Interviewer: The target is a PRC-barrel domain-containing protein from Methanosarcina: MSKEFAKNLFNKQVMATDGTEIGTLSNVVVEIKGGNIIDMVVAPNVNLDTSRYRKADNFILIPFDSVSAIKDYIIIDKMKAKTS

The starting nanobody, numbered sequentially along its chain, is: QVQLQESGGGLVQAGGSLRLSCTTSGFTSSIGVISWFRQAPGEEREFVGAIRTKSGSTDYADSVKGRFTISRDNAKNTFYLQMNSLKTEDTAVYYCAAPKPYAGGNPDYYLFDYWGQGTQVTVSS

Modelled complex:
Amino acid sequence: MSKEFAKNLFNKQVMATDGTEIGTLSNVVVEIKGGNIIDMVVAPNVNLDTSRYRKADNFILIPFDSVSAIKDYIIIDKMKAKTS
Amino acid sequence: QVQLQESGGGLVQAGGSLRLSCTTSGFTSSIGVISWFRQAPGEEREFVGAIRTKSGSTDYADSVKGRFTISRDNAKNTFYLQMNSLKTEDTAVYYCAAPKPYAGGNPDYYLFDYWGQGTQVTVSS
């Protein structure tokens, strides 16, 4: 079983399924009743249009449900990641 | 400046017990939650449990329910993880973690910015 996910999740690059470079994972939001990851706290790439993402300070919040794969990159579905 | 330090790790036989401590410093008034996580080599970091510091209410991962208990001392600077009926699967580095004071939003959602260095627990068969 591959263990790359667990070794260094933080600072992984985040990309969309269409190849868009989103940013760098900085932290996660945890729901403590079950220990589930709810959101990723992502430092957006300077060129990313962040207008449709939820924001916290200088970061964007991307729901973990939008993750389609975690390999060398965290791959997200942009339709699930944006607010509307 | 904000610091968490775990202690109490070690080698223990399966079926045994161990108590870990998490000493907090640099926090001025309101840590809302202290959580324990663990990570075995090559595994993802796993939530173990949490305690809400005001109410004392606790939550645990299914894998440790009934075996692990989180508590707080009367001085309010130290948190404990009591681990009973230990299994070899519990072998991991155990971390305590705390959120920033201004974790807004859903009362069950926390962003853990402060982490200790970890303490190794090894359960032998």

Designer: All structures and binding effects here are computed predictions rather than measurements.

Interviewer: Does V33->A reduce the binder's affinity for the target?

Designer: Yes, predicted affinity falls sharply. In CDR1, V33 rests against target I32. The candidate has no reliable pose, but alanine's shorter reach may leave that hydrophobic side chain less covered.

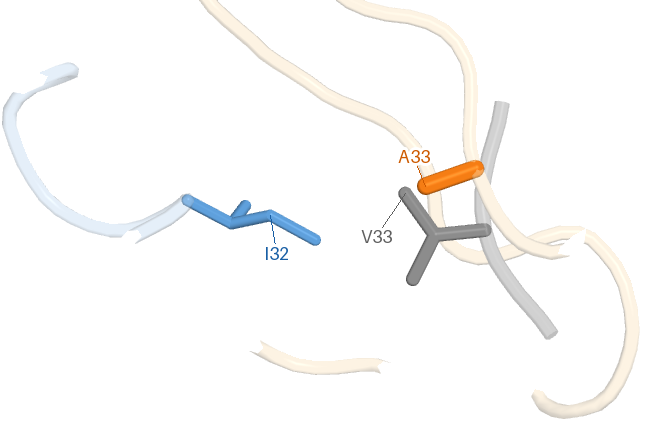
V33->A beside target I32, with the old side chain gray, the new one orange and target residues blue. Dashes in these pictures mark polar contacts in a single prediction; the text goes by what most predictions agree on, which may be fewer bonds.

Interviewer: Suppose I introduce D108->M + L111->T + F112->W. What happens to binding?

Designer: Predicted binding drops steeply. These CDR3 positions originally supply a salt bridge to target K33 (D108), packing on target N27 and V41 (L111), and packing on target V30 and I32 (F112). The new contacts are uncertain, and no single substitution can be blamed.

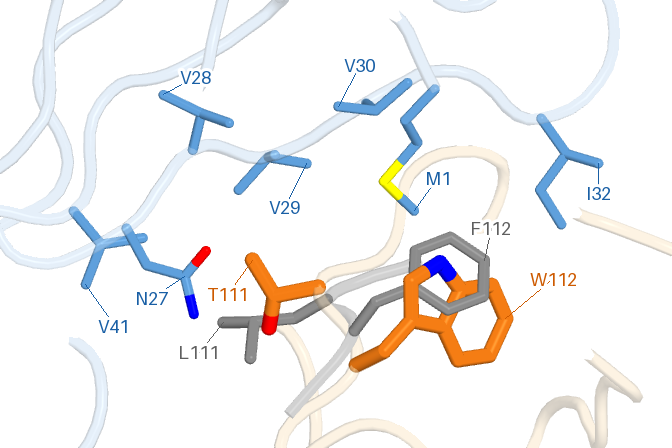
F112->W and L111->T near target N27, V30, I32 and V41.

Interviewer: After F112->L alone, does the binder hold on more or less avidly?

Designer: Far less avidly, the prediction says. F112's hydrogen bond to target N27 uses backbone, which leucine also offers, so the ring's size and shape probably matter. There is no dependable pose to confirm that.

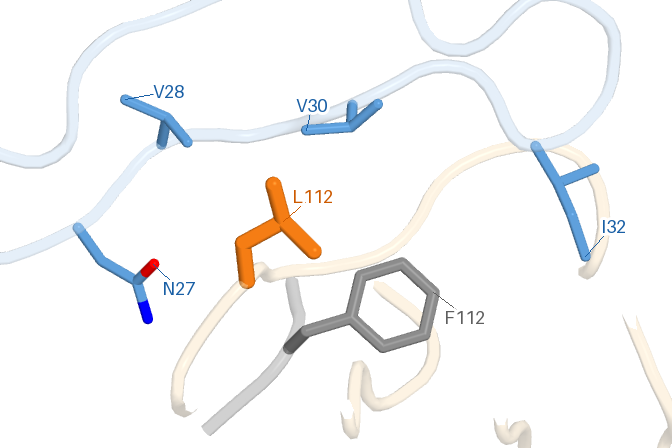
F112->L among target N27, V28, V30 and I32.

Interviewer: I only have budget for improvements. Does D108->G + F112->L + D113->F qualify?

Designer: It doesn't; computed binding is much weaker. Besides repeating the costly leucine, it removes the binder carboxylates that pair with target K33 and hydrogen-bond to target N27. Where the replacements settle is unclear.

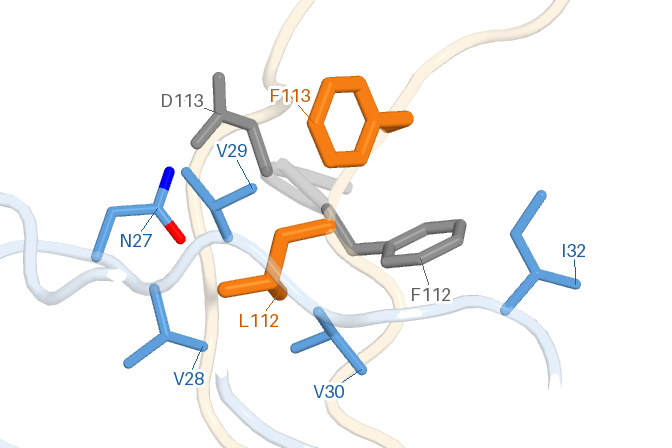
F112->L and D113->F near target N27, V30 and I32.

Interviewer: Is it true that D108->N + Y109->L + F112->Y would leave binding unaffected?

Designer: No, binding is expected to drop greatly, with no trustworthy pose. Asparagine loses the charge facing target K33, leucine replaces a CDR3 ring lying on target V29, E31 and I38, and tyrosine adds a hydroxyl at a hydrophobic contact. Any could contribute.

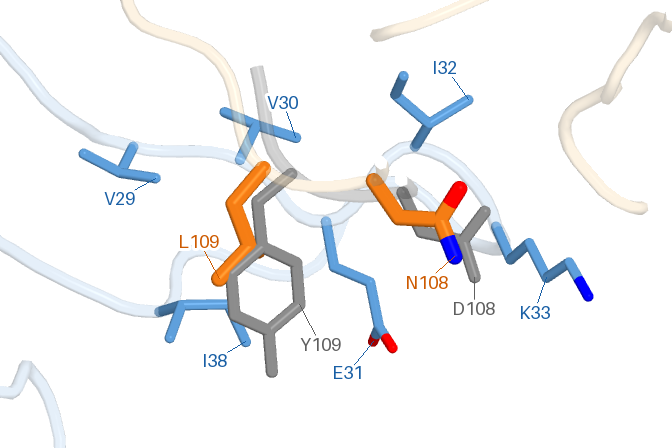
D108->N and Y109->L with target V29, E31, K33 and I38.

Interviewer: Quick question: does A50->K + Y109->R make it bind better?

Designer: No, it is modelled to bind far worse. A50, in CDR2, sits against target I32, while Y109 covers target V29 and I38. Long, charged side chains may suit these greasy spots poorly, though their placement is unresolved.

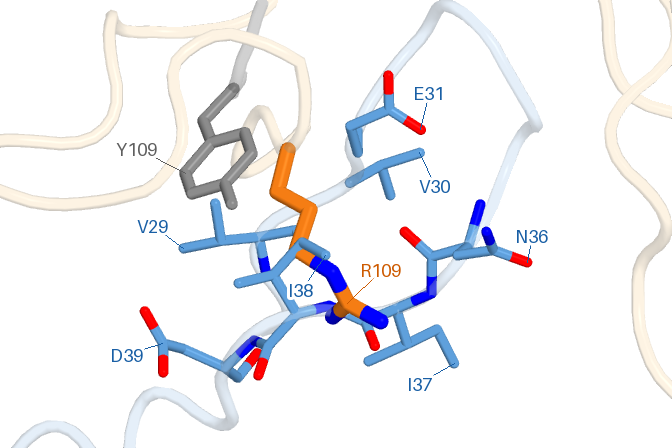
Y109->R, laid onto the earlier design's pose, near target V29, E31, I38 and D39.

Interviewer: Does A50->P + D113->L reduce affinity?

Designer: Yes, predicted affinity decreases. Proline could distort the binder's backbone beside target I32, and leucine cannot keep D113's hydrogen bond to target N27. Without a firm pose, the cause stays open.

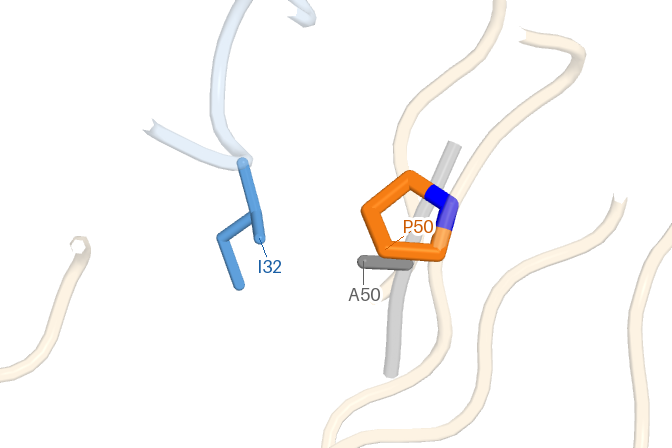
A50->P next to target I32.

Interviewer: What happens if I introduce Y109->R + F112->H + D113->T?

Designer: Computed binding falls a long way. The binder rings covering target V29, V30, I32 and I38 give way to more polar groups, plausibly weakening the packing. Whether threonine still reaches target N27 is unknown.

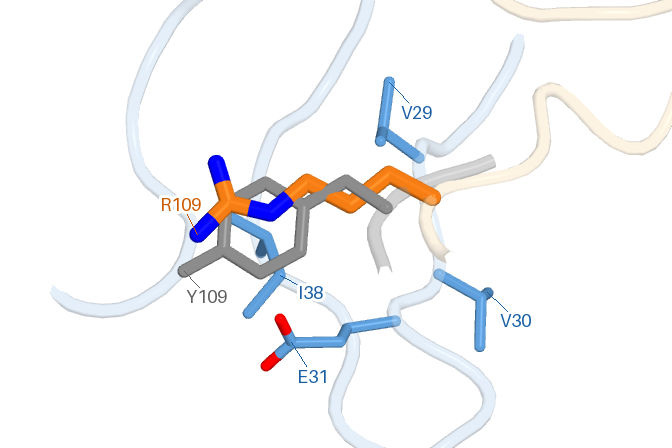
Y109->R beside target V29, V30, E31 and I38.

Interviewer: With R52->V, is binding more or less avid?

Designer: Much less avid, by prediction. R52 in CDR2 leans on target I32. Valine is hydrophobic but short, so reach or shape may matter here, although the candidate cannot be placed reliably.

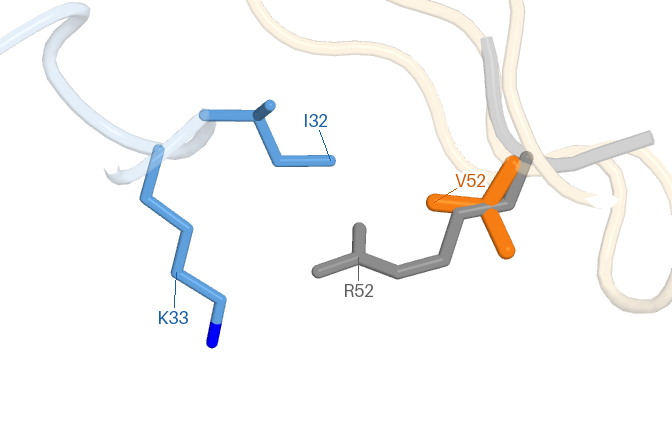
R52->V, laid onto the earlier design's pose, with target I32 and K33.

Interviewer: Does D108->V + L111->Q earn a place on my budget?

Designer: No, modelled binding goes down. Valine cannot form the salt bridge to target K33, and glutamine puts a polar group where leucine meets target V41. The geometry is too uncertain to separate their effects.

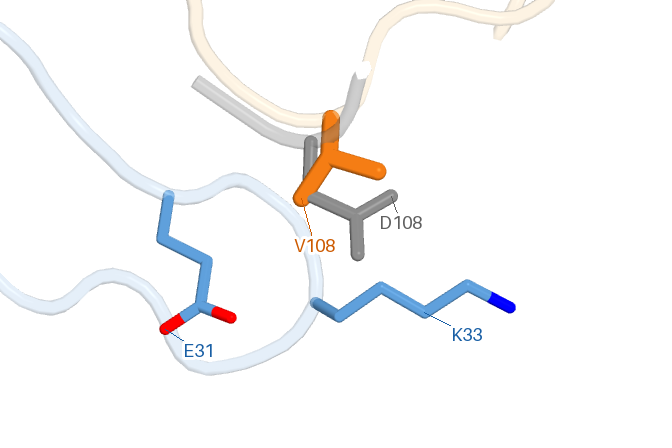
D108->V near target E31 and K33.

Interviewer: Would D108->Y + D113->Q leave binding unaffected?

Designer: Yes, essentially unaffected in the prediction, so the starting design remains the current lead. Y108 keeps the backbone hydrogen bond to target I32 and packs against target I32 and K33. That packing, plus relief from repulsion by target E31, may offset the lost salt bridge. Q113 only grazes target N27, suggesting D113's hydrogen bond is dispensable here.

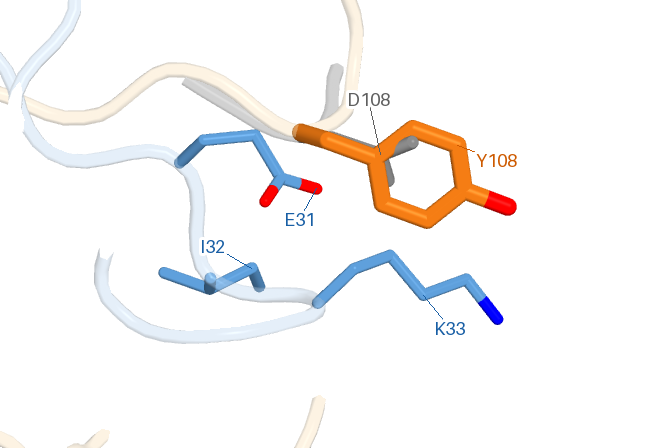
D108->Y with target E31, I32 and K33.

Interviewer: Quickly, does Y109->D + L111->Y make it bind better?

Designer: Yes, predicted binding goes up, and this becomes the current lead. Y111 keeps leucine's contacts with target N27 and V41, adds target V29 and hydrogen-bonds to target D57, as suits a broad ring with a polar tip. D109 still meets target V29 and I38 but leaves E31. The gain comes despite binder F112 losing its packing on target V30 and I32.

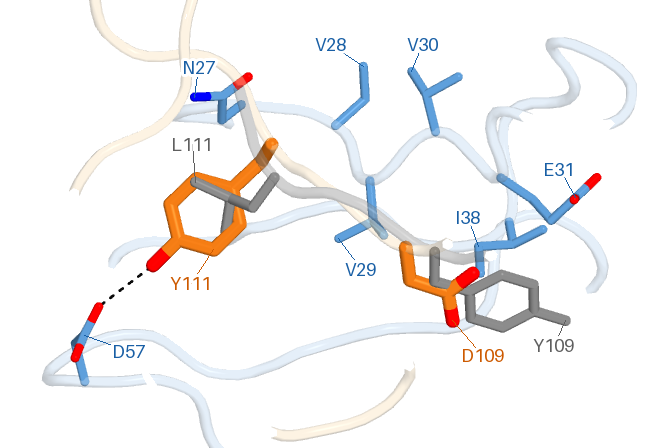
L111->Y and Y109->D among target N27, V29, E31, I38 and D57.

Interviewer: Does R52->Y + D59->Q reduce that lead's affinity?

Designer: Yes, computed affinity plunges. In CDR2, D59 lies against target K33, and glutamine removes a potentially helpful negative charge. R52 now only brushes target I32 and K33, so its contacts explain little, and no convincing new pose emerges.

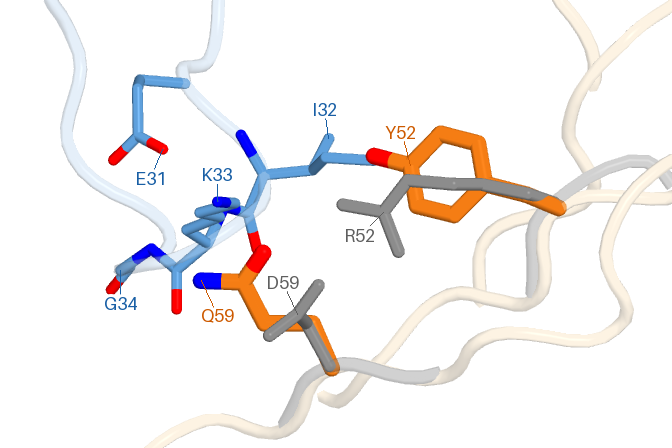
R52->Y and D59->Q, laid onto the earlier design's pose, near target I32 and K33.

Interviewer: Say I introduce R52->K + D108->G + Y111->L. What happens?

Designer: Binding is predicted to decrease. Lysine preserves the charge, but glycine gives up the salt bridge to target K33, and leucine cannot hydrogen-bond to target D57. Those are plausible causes, with the new arrangement in doubt.

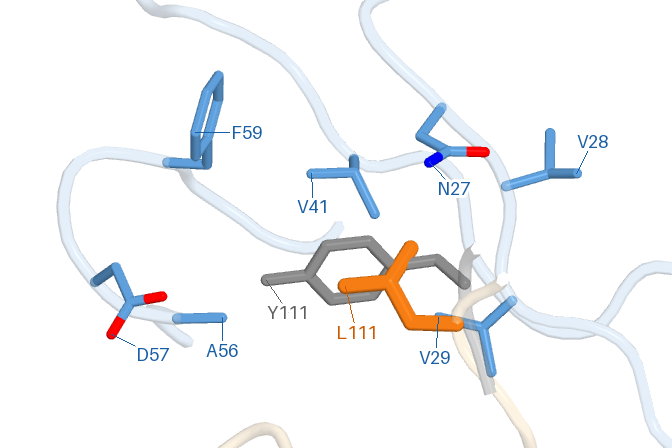
Y111->L near target N27, V29, V41 and D57.

Interviewer: After A50->T + D108->L, more avid or less?

Designer: Far less, as modelled, and the pose is unsettled. Branched threonine may crowd target I32, while leucine removes the charge pairing with target K33.

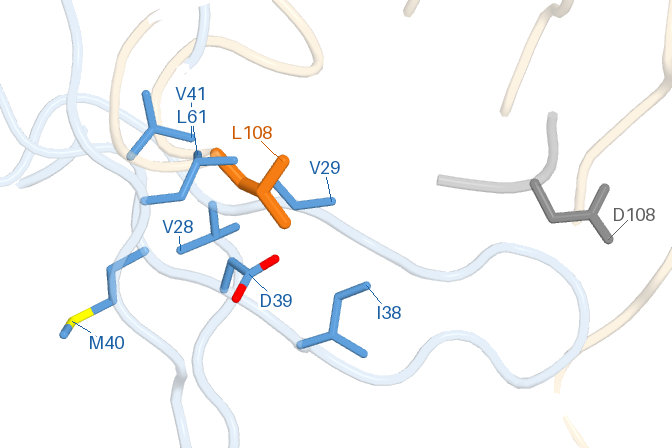
D108->L, laid onto the earlier design's pose, with target V29, I38, V41 and L61.

Interviewer: If I can only fund improvements, does D109->Y qualify?

Designer: It qualifies; predicted binding rises. The restored tyrosine regains target E31 alongside V29 and I38, and a ring probably covers that patch better than a small acid. Binder F47 gains contact with target G34, while binder R45 loses a backbone hydrogen bond to target F5. This is now the current lead, differing from the start only by L111->Y, which isolates that substitution's benefit.

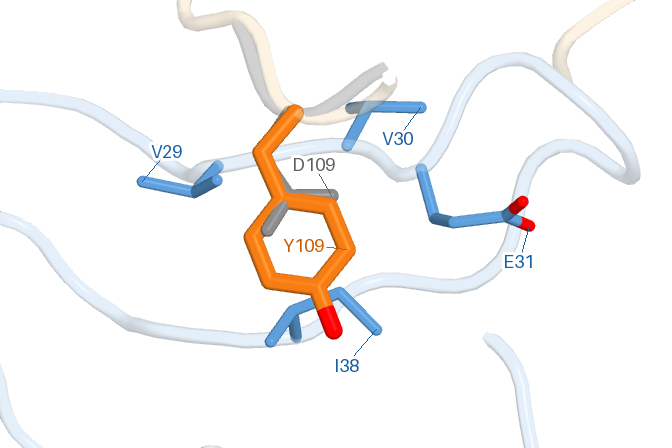
D109->Y against target V29, V30, E31 and I38.

Interviewer: Is it true that V33->A + P99->M + Y102->F would leave binding unchanged?

Designer: No, binding is expected to rise, and all three are carried forward. In CDR3, P99 and Y102 have no consistent target contact, whereas M99 reaches target V30 and F102 covers target V29 and L61. A33 merely skims target I32.

The pose shifts: binder F112 picks up target V28 and V30, binder F47 leaves target I32, and binder Y111 leaves target V29 and V41. New hydrophobic packing may compensate for the alanine, which is costly alone in the starting design, but no substitution can take sole credit.

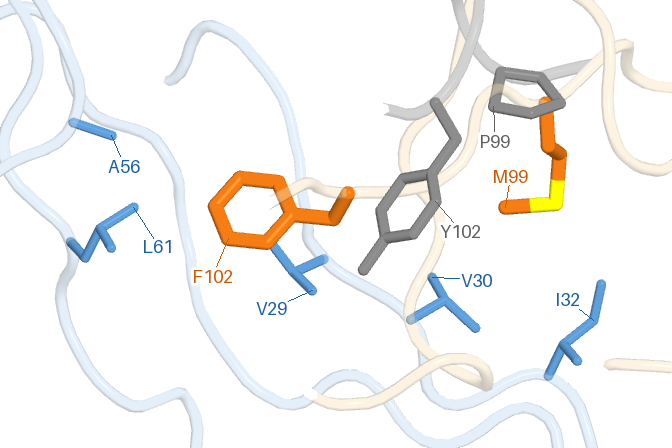
Y102->F and P99->M, with the old binder laid onto the new pose, near target V29, V30 and L61.

Interviewer: Which design is best overall?

Designer: The one carrying V33->A + P99->M + Y102->F + L111->Y. It is predicted to bind far better than the start, with moderate confidence in its interface: QVQLQESGGGLVQAGGSLRLSCTTSGFTSSIGAISWFRQAPGEEREFVGAIRTKSGSTDYADSVKGRFTISRDNAKNTFYLQMNSLKTEDTAVYYCAAMKPFAGGNPDYYYFDYWGQGTQVTVSS

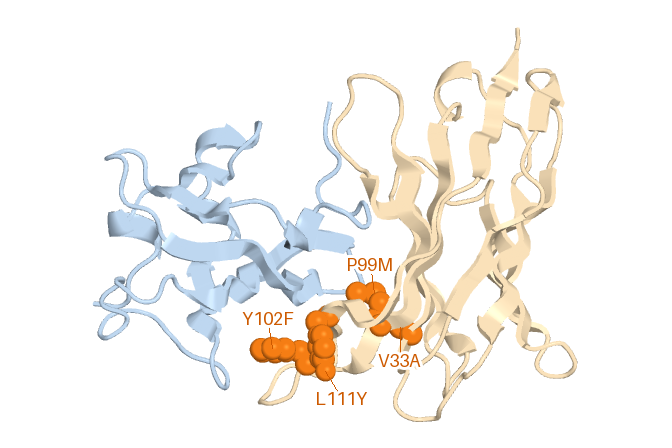
The whole final complex, target pale blue and binder pale orange, with side chains that differ from the start as orange spheres.

Interviewer: What does this target want from a binder?

Designer: The predictions favor a CDR3 running along target N27 to I32, held by backbone hydrogen bonds from binder D108, Y110 and F112. Around these they favor aromatic and hydrophobic side chains: Y109 on target V29 and I38, Y111 on target N27, F112 on target F10, V28 and V30, and M99 with F102 over target V29, V30 and L61. Binder D108 and D59 suit target K33, although tyrosine at 108 is tolerated alongside Q113.

They also favor keeping the binder's small A50 and long R52. Avoid replacing F112, putting charge at binder position 109, or trimming V33 on its own, bearing in mind that the evidence for A50 comes entirely from combined substitutions.